User: The target is DUF6894 family protein from Methylobacterium sp. NEAU 140, and the binder is a nanobody, each numbered sequentially along its chain.
Target: MPRYLVTTYDGITVSDPGGIELPDLDALAIVLRQTLSAIMHDEGGRPGRNEFWADAHNECGERVMTARVSLSVAVP
Starting nanobody: QVQLQESGGGLVQAGDSLRLSCAASGRTSSRIIMGWFRQAPGKEREFVAASDGGTDYGDSVKGRFTISRNNAKNTVYLQMNSLKPEDTAVYYCVAFVLTRSSGGGYSSVEHYWGQGTQVTVSS

Co-folded model of the target and the binder:
Amino acid sequence: MPRYLVTTYDGITVSDPGGIELPDLDALAIVLRQTLSAIMHDEGGRPGRNEFWADAHNECGERVMTARVSLSVAVP
Amino acid sequence: QVQLQESGGGLVQAGDSLRLSCAASGRTSSRIIMGWFRQAPGKEREFVAASDGGTDYGDSVKGRFTISRNNAKNTVYLQMNSLKPEDTAVYYCVAFVLTRSSGGGYSSVEHYWGQGTQVTVSS
């Protein structure tokens, strides 16, 4: 199975050097969406945290997928 | 370690329904995504369904298959309706475990596959 290296951003950039083996890009999309959802649940309410992303690269270093969310919280 | 136990496969006729179950046990305290993949003879493994906060389906099964989850039992179900011979495959349960880093983000993604359960749909 292809291996993908996942990097996340929630104010800091964290990479998983071991990666994850997944059978196809549909599985990878599920992992990235769920990862980003978990980040939003944990970090989305913090002041100044308004951009979050998760990227996947293949073993050749090529970015094959990205997921991104922006959040705005304003005080009227 | 996570262990996956599939059940519910078998031989049915076209147009019939079948329900698969997959129970996860062991280390289940983190965020865990559960879903189903299948592999037909001579084909690559393909995505069927996932329960990841909503539901998501492969194009070939939309409208016919329904995934549901009992979080208290860490069990996912796949209801398969209007079965066709092309649905014949080994169905694999999958679990993706997301580990929260202490400094933020997620530093590893673990995955586990079940042994598979055979579904055969005769015409």
The structures and the effects on binding alike are a prediction model's presumably reasonable guesses, not measurements. The first mutant carries F96E, in CDR3. How does it compare with the starting design?

Expert: It is predicted to weaken binding, so the starting design remains the running best. The change swaps a large aromatic side chain for a negatively charged one. Neither version gives a docked arrangement the model trusts, so there are no reliable contacts at residue 96 to compare, and the cause stays open.

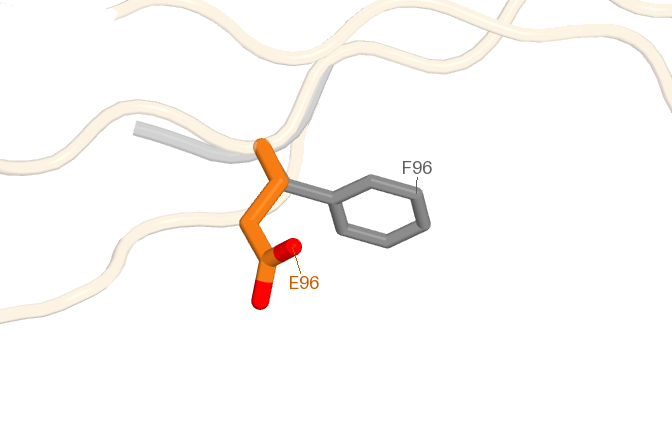
Close-up of F96E, with the old side chain in gray and the new one in orange, the old binder laid onto the new pose; no residue of the target, which would be blue, is near enough to be drawn. Here and below, any dashes link polar atoms that lie close in one sampled model; a bond that most other predictions lack is treated as absent in the text.

User: Next is D56Y, in CDR2, also made on the starting design. What does replacing that acid with tyrosine do?

Expert: The model expects this one to be damaging too, and it is not carried forward. D56 is small and negative, while Y56 is bulky, aromatic and uncharged. Again the placement of the nanobody is uncertain both before and after, so the contacts cannot say why the prediction falls.

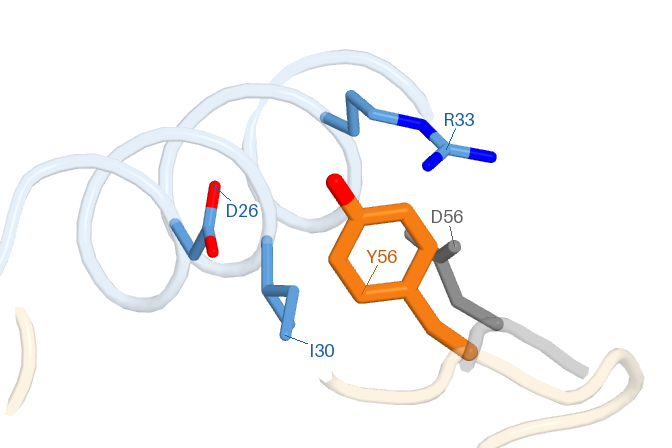
Close-up of D56Y, with the target's D26, I30 and R33 drawn.

User: The next mutant makes three changes in CDR3 together: F96I, S108G and E110S. What happens?

Expert: Binding is predicted to be far stronger, and this mutant becomes the running best. The model now commits to a pose. In it, I96 rests against the target's V31, G108 makes slight contact with V14, and S110 makes slight contact with D16. A plausible reason is that isoleucine offers V31 a nonpolar partner, while serine removes a negative charge from the neighborhood of acidic D16. The three changes arrive together, though, so the gain cannot be assigned to any one of them.

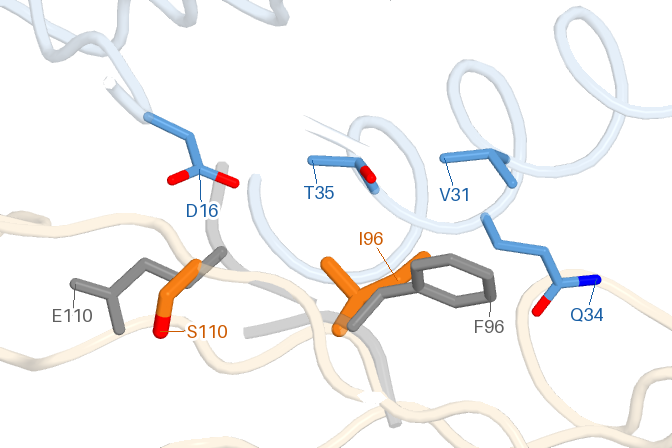
Close-up of F96I and E110S, the old binder laid onto the new pose, with the target's D16, V31, Q34 and T35 drawn.

User: On that new running best, what does Y106G do, further along CDR3?

Expert: It is predicted to be severely damaging, so Y106 stays. The tyrosine lies against the target's I39 and D42 and hydrogen-bonds to D42, while its backbone hydrogen-bonds to D10. With G106, the model loses confidence in the whole arrangement. Glycine has no side chain to replace either the aromatic surface or the polar group, which probably accounts for much of the loss.

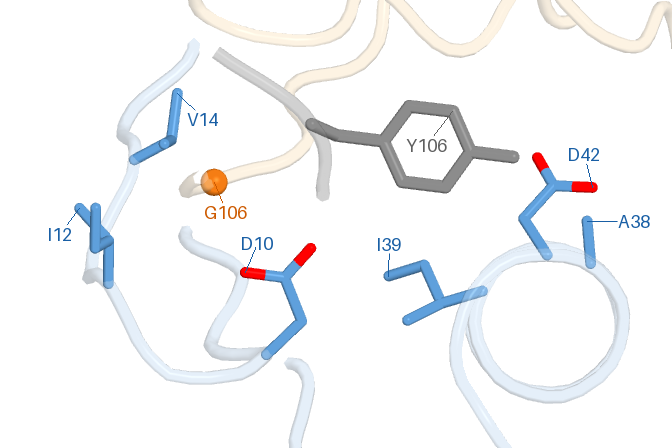
Close-up of Y106G, with the target's D10, I12, V14, A38, I39 and D42 drawn.

User: What about the neighboring position, with G105R?

Expert: This change is predicted to be advantageous, and it joins the running best. G105 offers only a backbone hydrogen bond to the target's E43. R105 gives that up, but its side chain forms a salt bridge with D10, hydrogen-bonds to D10's backbone, and lies along G11, I12 and R49. There are costs: R105 sits near the like-charged R49, the binder's R100 loses a salt bridge with D42, and Y106 loses its backbone bond to D10. The likeliest benefit is a positive charge placed beside an acidic residue.

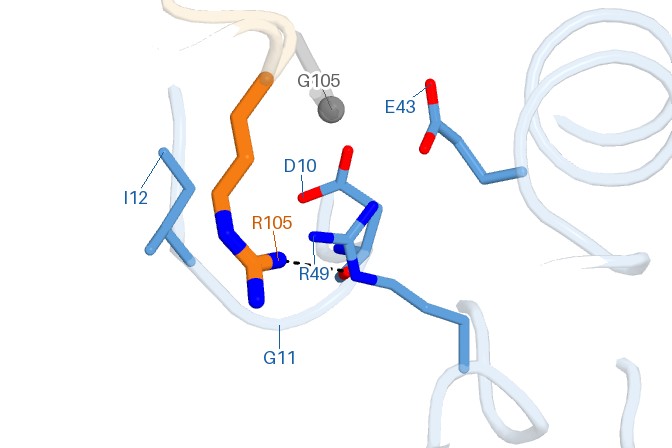
Close-up of G105R, with the target's D10, G11, I12, E43 and R49 drawn.

User: Now a mutant with three changes: D52N in CDR2, plus R100D and S107N in CDR3. How does it fare?

Expert: Much worse, by prediction; none of the three is kept. Beforehand, D52 makes a backbone hydrogen bond to the target's Q34, R100 forms a salt bridge with E43 despite having R46 nearby, and S107 lightly touches V14. Afterwards there is no dependable pose. R100D would set a negative charge near the negative E43, a reasonable suspect, but the mutant does not separate its effect from those of the other two changes.

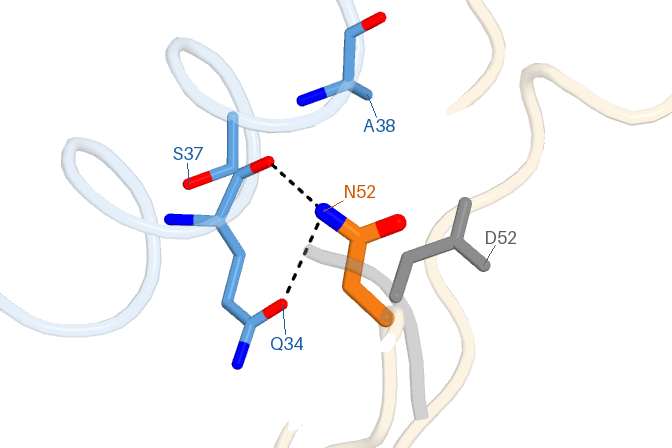
Close-up of D52N, with the target's Q34, S37 and A38 drawn.

User: Moving to CDR1, what does R31P do to the running best?

Expert: It is predicted to weaken binding greatly, and R31 is retained. The arginine lies against the target's A38 and forms a salt bridge with D42; P31 has no lasting contact. The nanobody also shifts. I33 leaves Q34 and A38 while its neighbor I32 moves onto Q34, F37 trades A27 for M1, and F47 gains P23. Proline carries no charge to offer D42, which may be why the new contacts do not make up for the loss.

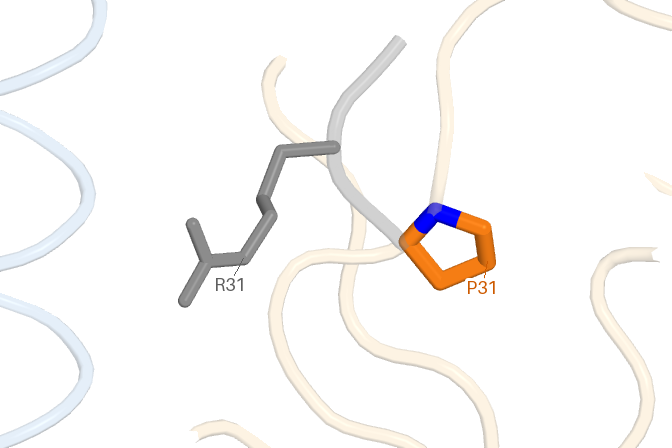
Close-up of R31P, the old binder laid onto the new pose, with no target residue near enough to be drawn.

User: And V94A, at the start of CDR3?

Expert: The model sees almost no difference: the change is tolerated, but without a gain it is not adopted. V94 only grazes the target's I20, and the smaller A94 loses even that. Elsewhere, D56 picks up a hydrogen bond to Q34. Valine's extra bulk seems to matter little here, presumably because so little of it meets the target.

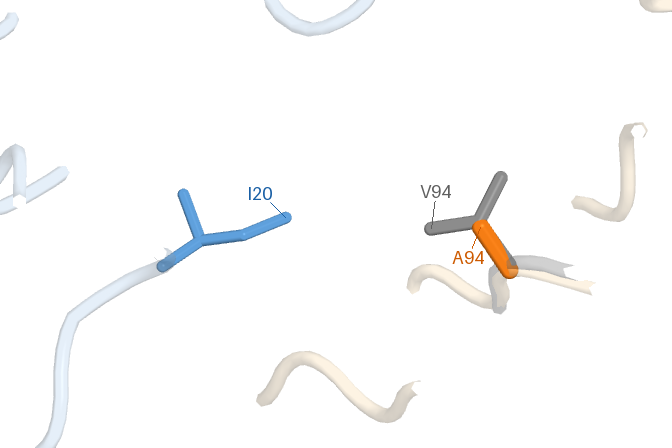
Close-up of V94A, with the target's I20 drawn.

User: Near the other end of CDR3, what is the effect of V109P?

Expert: A large predicted loss, so V109 stays in the running best. V109 nestles against the target's V14, S15 and D16. With P109, the model no longer finds an arrangement it trusts. Proline is nonpolar as well, so a change in polarity is not an obvious explanation, and the contacts do not supply another.

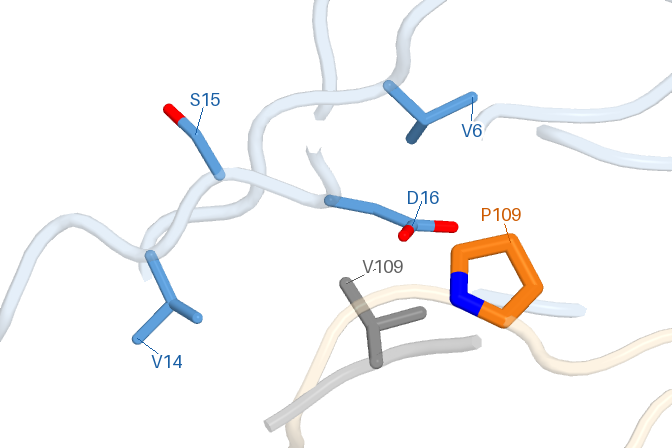
Close-up of V109P, with the target's V6, V14, S15 and D16 drawn.

User: R105 already sits in CDR3. What does a second arginine beside it do, through G104R?

Expert: It is predicted to leave binding about where it was, and the running best is unchanged. G104 has only a light contact with the target's E43, and R104 finds no stable partner at all. Around it, Y106 regains its backbone hydrogen bond to D10, but R105 loses its salt bridge with the same residue. That exchange may explain why the result is so nearly level.

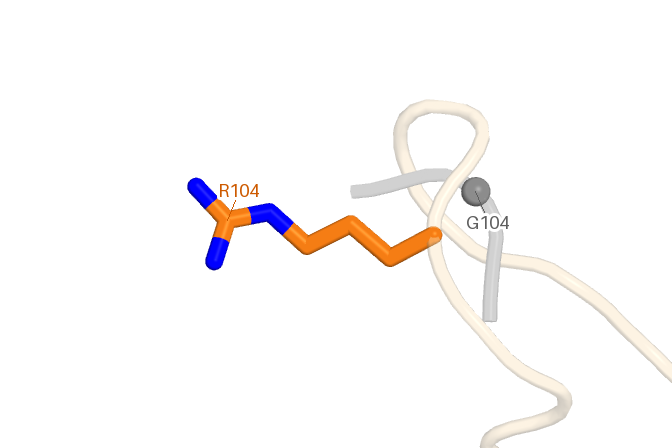
Close-up of G104R, with no target residue near enough to be drawn.

User: The following mutant combines I33V in CDR1, D56W in CDR2 and Y106H in CDR3. What is the prediction?

Expert: Strongly damaging, and all three changes are dropped. In the running best, I33 lies against the target's Q34 and A38, D56 forms a salt bridge with R33, and Y106 lies against I39 and D42 while hydrogen-bonding to D42. None of these contacts can be relied on in the mutant, whose pose is uncertain. Tryptophan has no negative charge to pair with R33, which could contribute, but the changes come as a set and the blame cannot be divided.

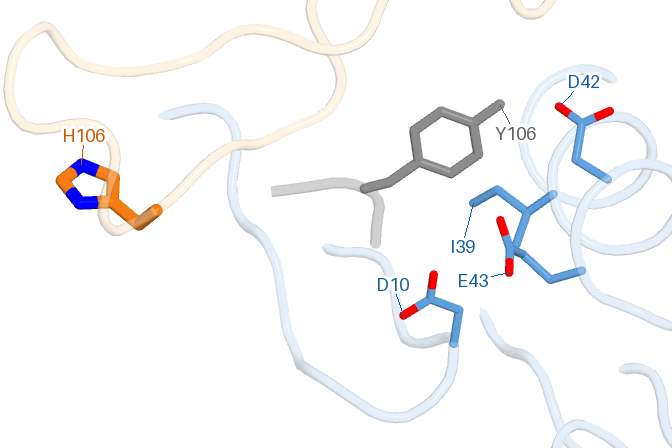
Close-up of Y106H, the variant laid onto the earlier design's pose, with the target's D10, I39, D42 and E43 drawn.

User: What if I33 alone is changed, as I33N?

Expert: That single change is also predicted to weaken binding greatly, so isoleucine remains. N33 still rests on the target's A38 and gains a side-chain hydrogen bond to the backbone of Q34. Other gains appear too: S30 hydrogen-bonds to D42, R31 reaches H41, and D52 forms a salt bridge with R33. Against these, F37 leaves P23, I96 leaves V31, and D52 loses its backbone bond to Q34. A polar side chain is probably a poor substitute for a nonpolar one beside A38, even with a new hydrogen bond.

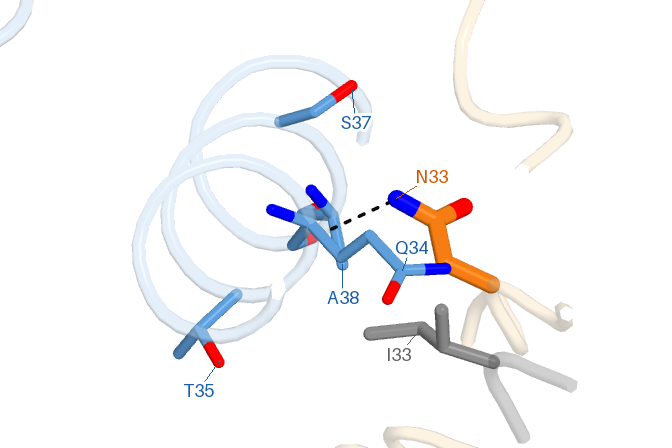
Close-up of I33N, with the target's Q34, T35, S37 and A38 drawn.

User: And the same swap in CDR3, I96N?

Expert: Here as well, the predicted loss is large, and I96 is kept. The isoleucine lies against the target's V31; with asparagine there, the model has no trustworthy pose. The simplest reading is that a polar side chain suits nonpolar V31 badly.

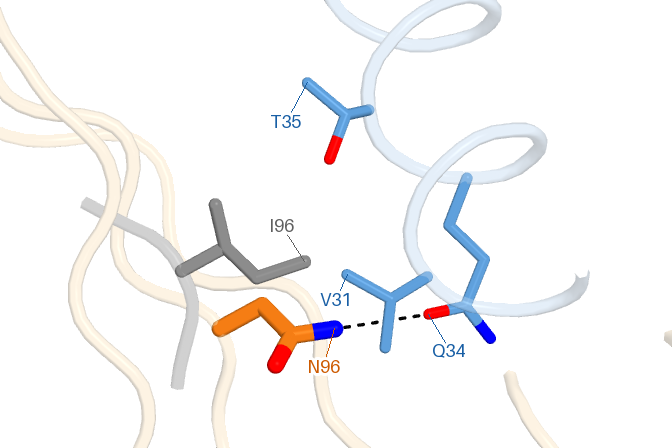
Close-up of I96N, with the target's V31, Q34 and T35 drawn.

User: Back to position 105: how does R105H compare with the arginine?

Expert: It is predicted to bind less well, though the drop is not among the largest, and R105 stays. H105 still touches D10, G11, I12 and R49 on the target, and it hydrogen-bonds to D10 and R49. G104 gains a backbone bond to R49, and Y106 gains one to D10. What disappears is the salt bridge from residue 105 to D10, along with V109's contact with V14. Histidine is smaller than arginine and often uncharged, so a weaker attraction to D10 is a likely factor.

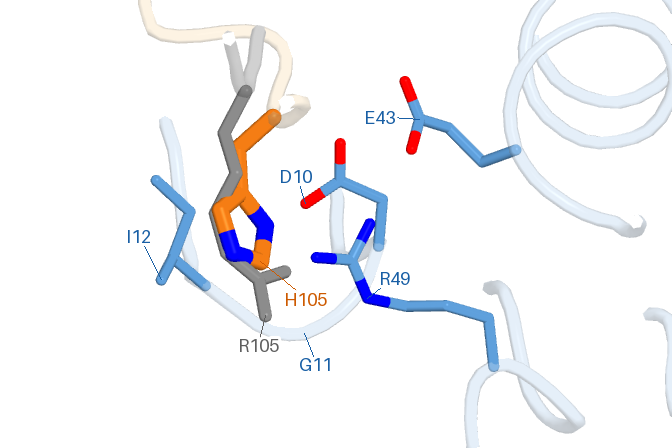
Close-up of R105H, with the target's D10, G11, I12, E43 and R49 drawn.

User: Position 109 again, this time as V109L. What changes?

Expert: Binding is predicted to strengthen, and L109 enters the running best. V109 touches the target's V14, S15 and D16. L109 keeps S15 and D16 but exchanges V14 for V6, and nearby H111 gains a backbone hydrogen bond to D16. Leucine is nonpolar like valine but larger, which may help it fill the space beside V6.

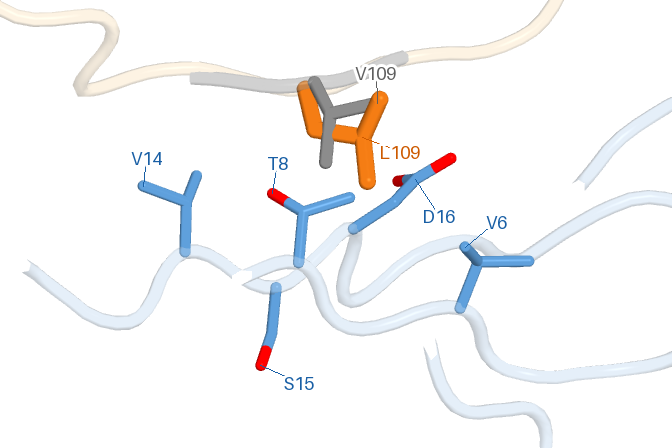
Close-up of V109L, with the target's V6, T8, V14, S15 and D16 drawn.

User: In CDR2, what does S51I do to this version?

Expert: The model predicts weaker binding, and S51 is retained. Both serine and isoleucine make only slight contact with the target's Q34, so the added bulk gains nothing directly. R31 does come to rest on D42, but D52 loses its backbone hydrogen bond to Q34. The larger side chain may disturb its neighbor, though the contacts alone don't prove it.

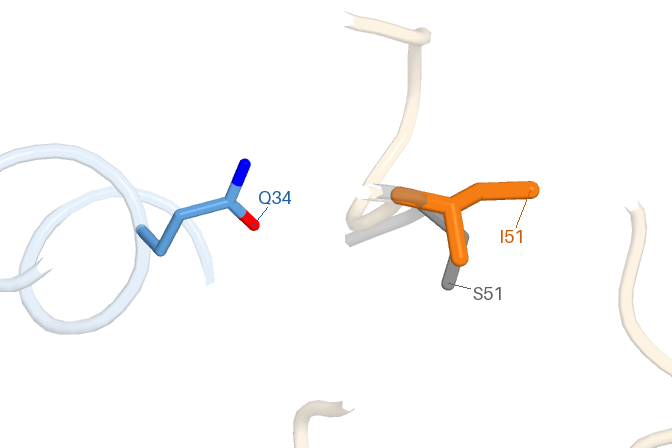
Close-up of S51I, with the target's Q34 drawn.

User: Next, a mutant joins R31L in CDR1 with G53T and G54A in CDR2. How does it do?

Expert: It is predicted to be far weaker than the running best, which stands. L31 has no lasting contact, whereas R31 rests on the target's A38 and forms a salt bridge with D42. T53 hydrogen-bonds to Q34, where G53 only brushes Q34 and S37. A54 lightly touches R33 in place of G54's backbone bond to Q34. D52 swaps its own backbone bond to Q34 for side-chain contact there and a salt bridge with R33, and R100 gains one with D42, while Y106 leaves D42 and H111 leaves V6. Losing the positive charge at 31 is a plausible cause, but the three changes cannot be separated.

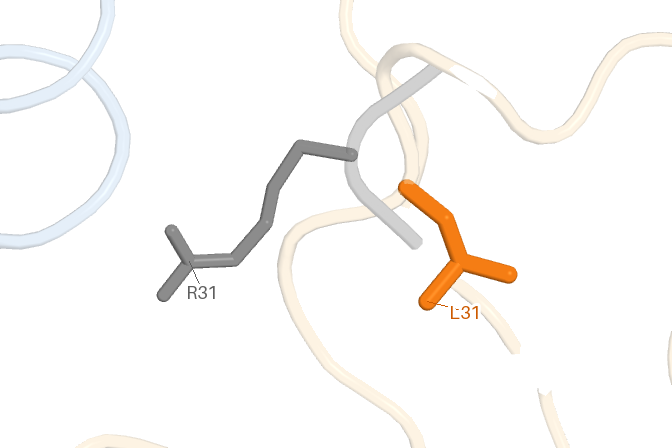
Close-up of R31L, the old binder laid onto the new pose, with no target residue near enough to be drawn.

User: Which design is the overall best, and what does it teach about this target?

Expert: The overall best is the mutant that gained V109L. It carries F96I, G105R, S108G, V109L and E110S, and is predicted to bind far more strongly than the starting design, in a pose the model trusts.
Final nanobody: QVQLQESGGGLVQAGDSLRLSCAASGRTSSRIIMGWFRQAPGKEREFVAASDGGTDYGDSVKGRFTISRNNAKNTVYLQMNSLKPEDTAVYYCVAIVLTRSSGGRYSGLSHYWGQGTQVTVSS

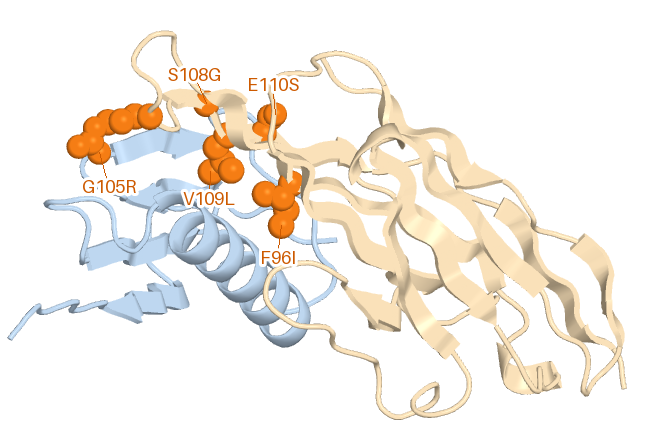
The whole final complex, with the target in pale blue, the binder in pale orange, and the side chains that differ from the start as orange spheres.

User: So what does this target want from a binder?

Expert: The predictions favor nonpolar side chains where the target's helices present V31 and A38. Isoleucine suits binder positions 33 and 96, and asparagine is strongly disfavored at both. At 109, beside V6, S15 and D16, leucine is favored over valine, and proline is to be avoided.

They also favor positive charge opposite the target's acids. Arginine at 105 pairs with D10 and is preferred to glycine or histidine. Arginine at 31 pairs with D42; proline there is strongly disfavored, and leucine appears only in a losing combination. Arginine at 100 pairs with E43, but its aspartate replacement was never judged alone. Position 106 needs tyrosine's aromatic ring and polar group near D42: glycine is a clear loss, while the case against histidine is tied up with other changes.

In CDR2, D56 can pair with R33, and neither bulky aromatic replacement is favored, though tyrosine was judged without a reliable pose and tryptophan only in company. Position 51 is best left small. Backbone bonds from D52 and G54 to Q34 are worth preserving, with less certainty about which side chains they require. Serine at 110 and glycine at 108 belong to a successful group, so their separate value is unknown. Positions 94 and 104 look like poor places to seek gains, since the changes there made almost no predicted difference.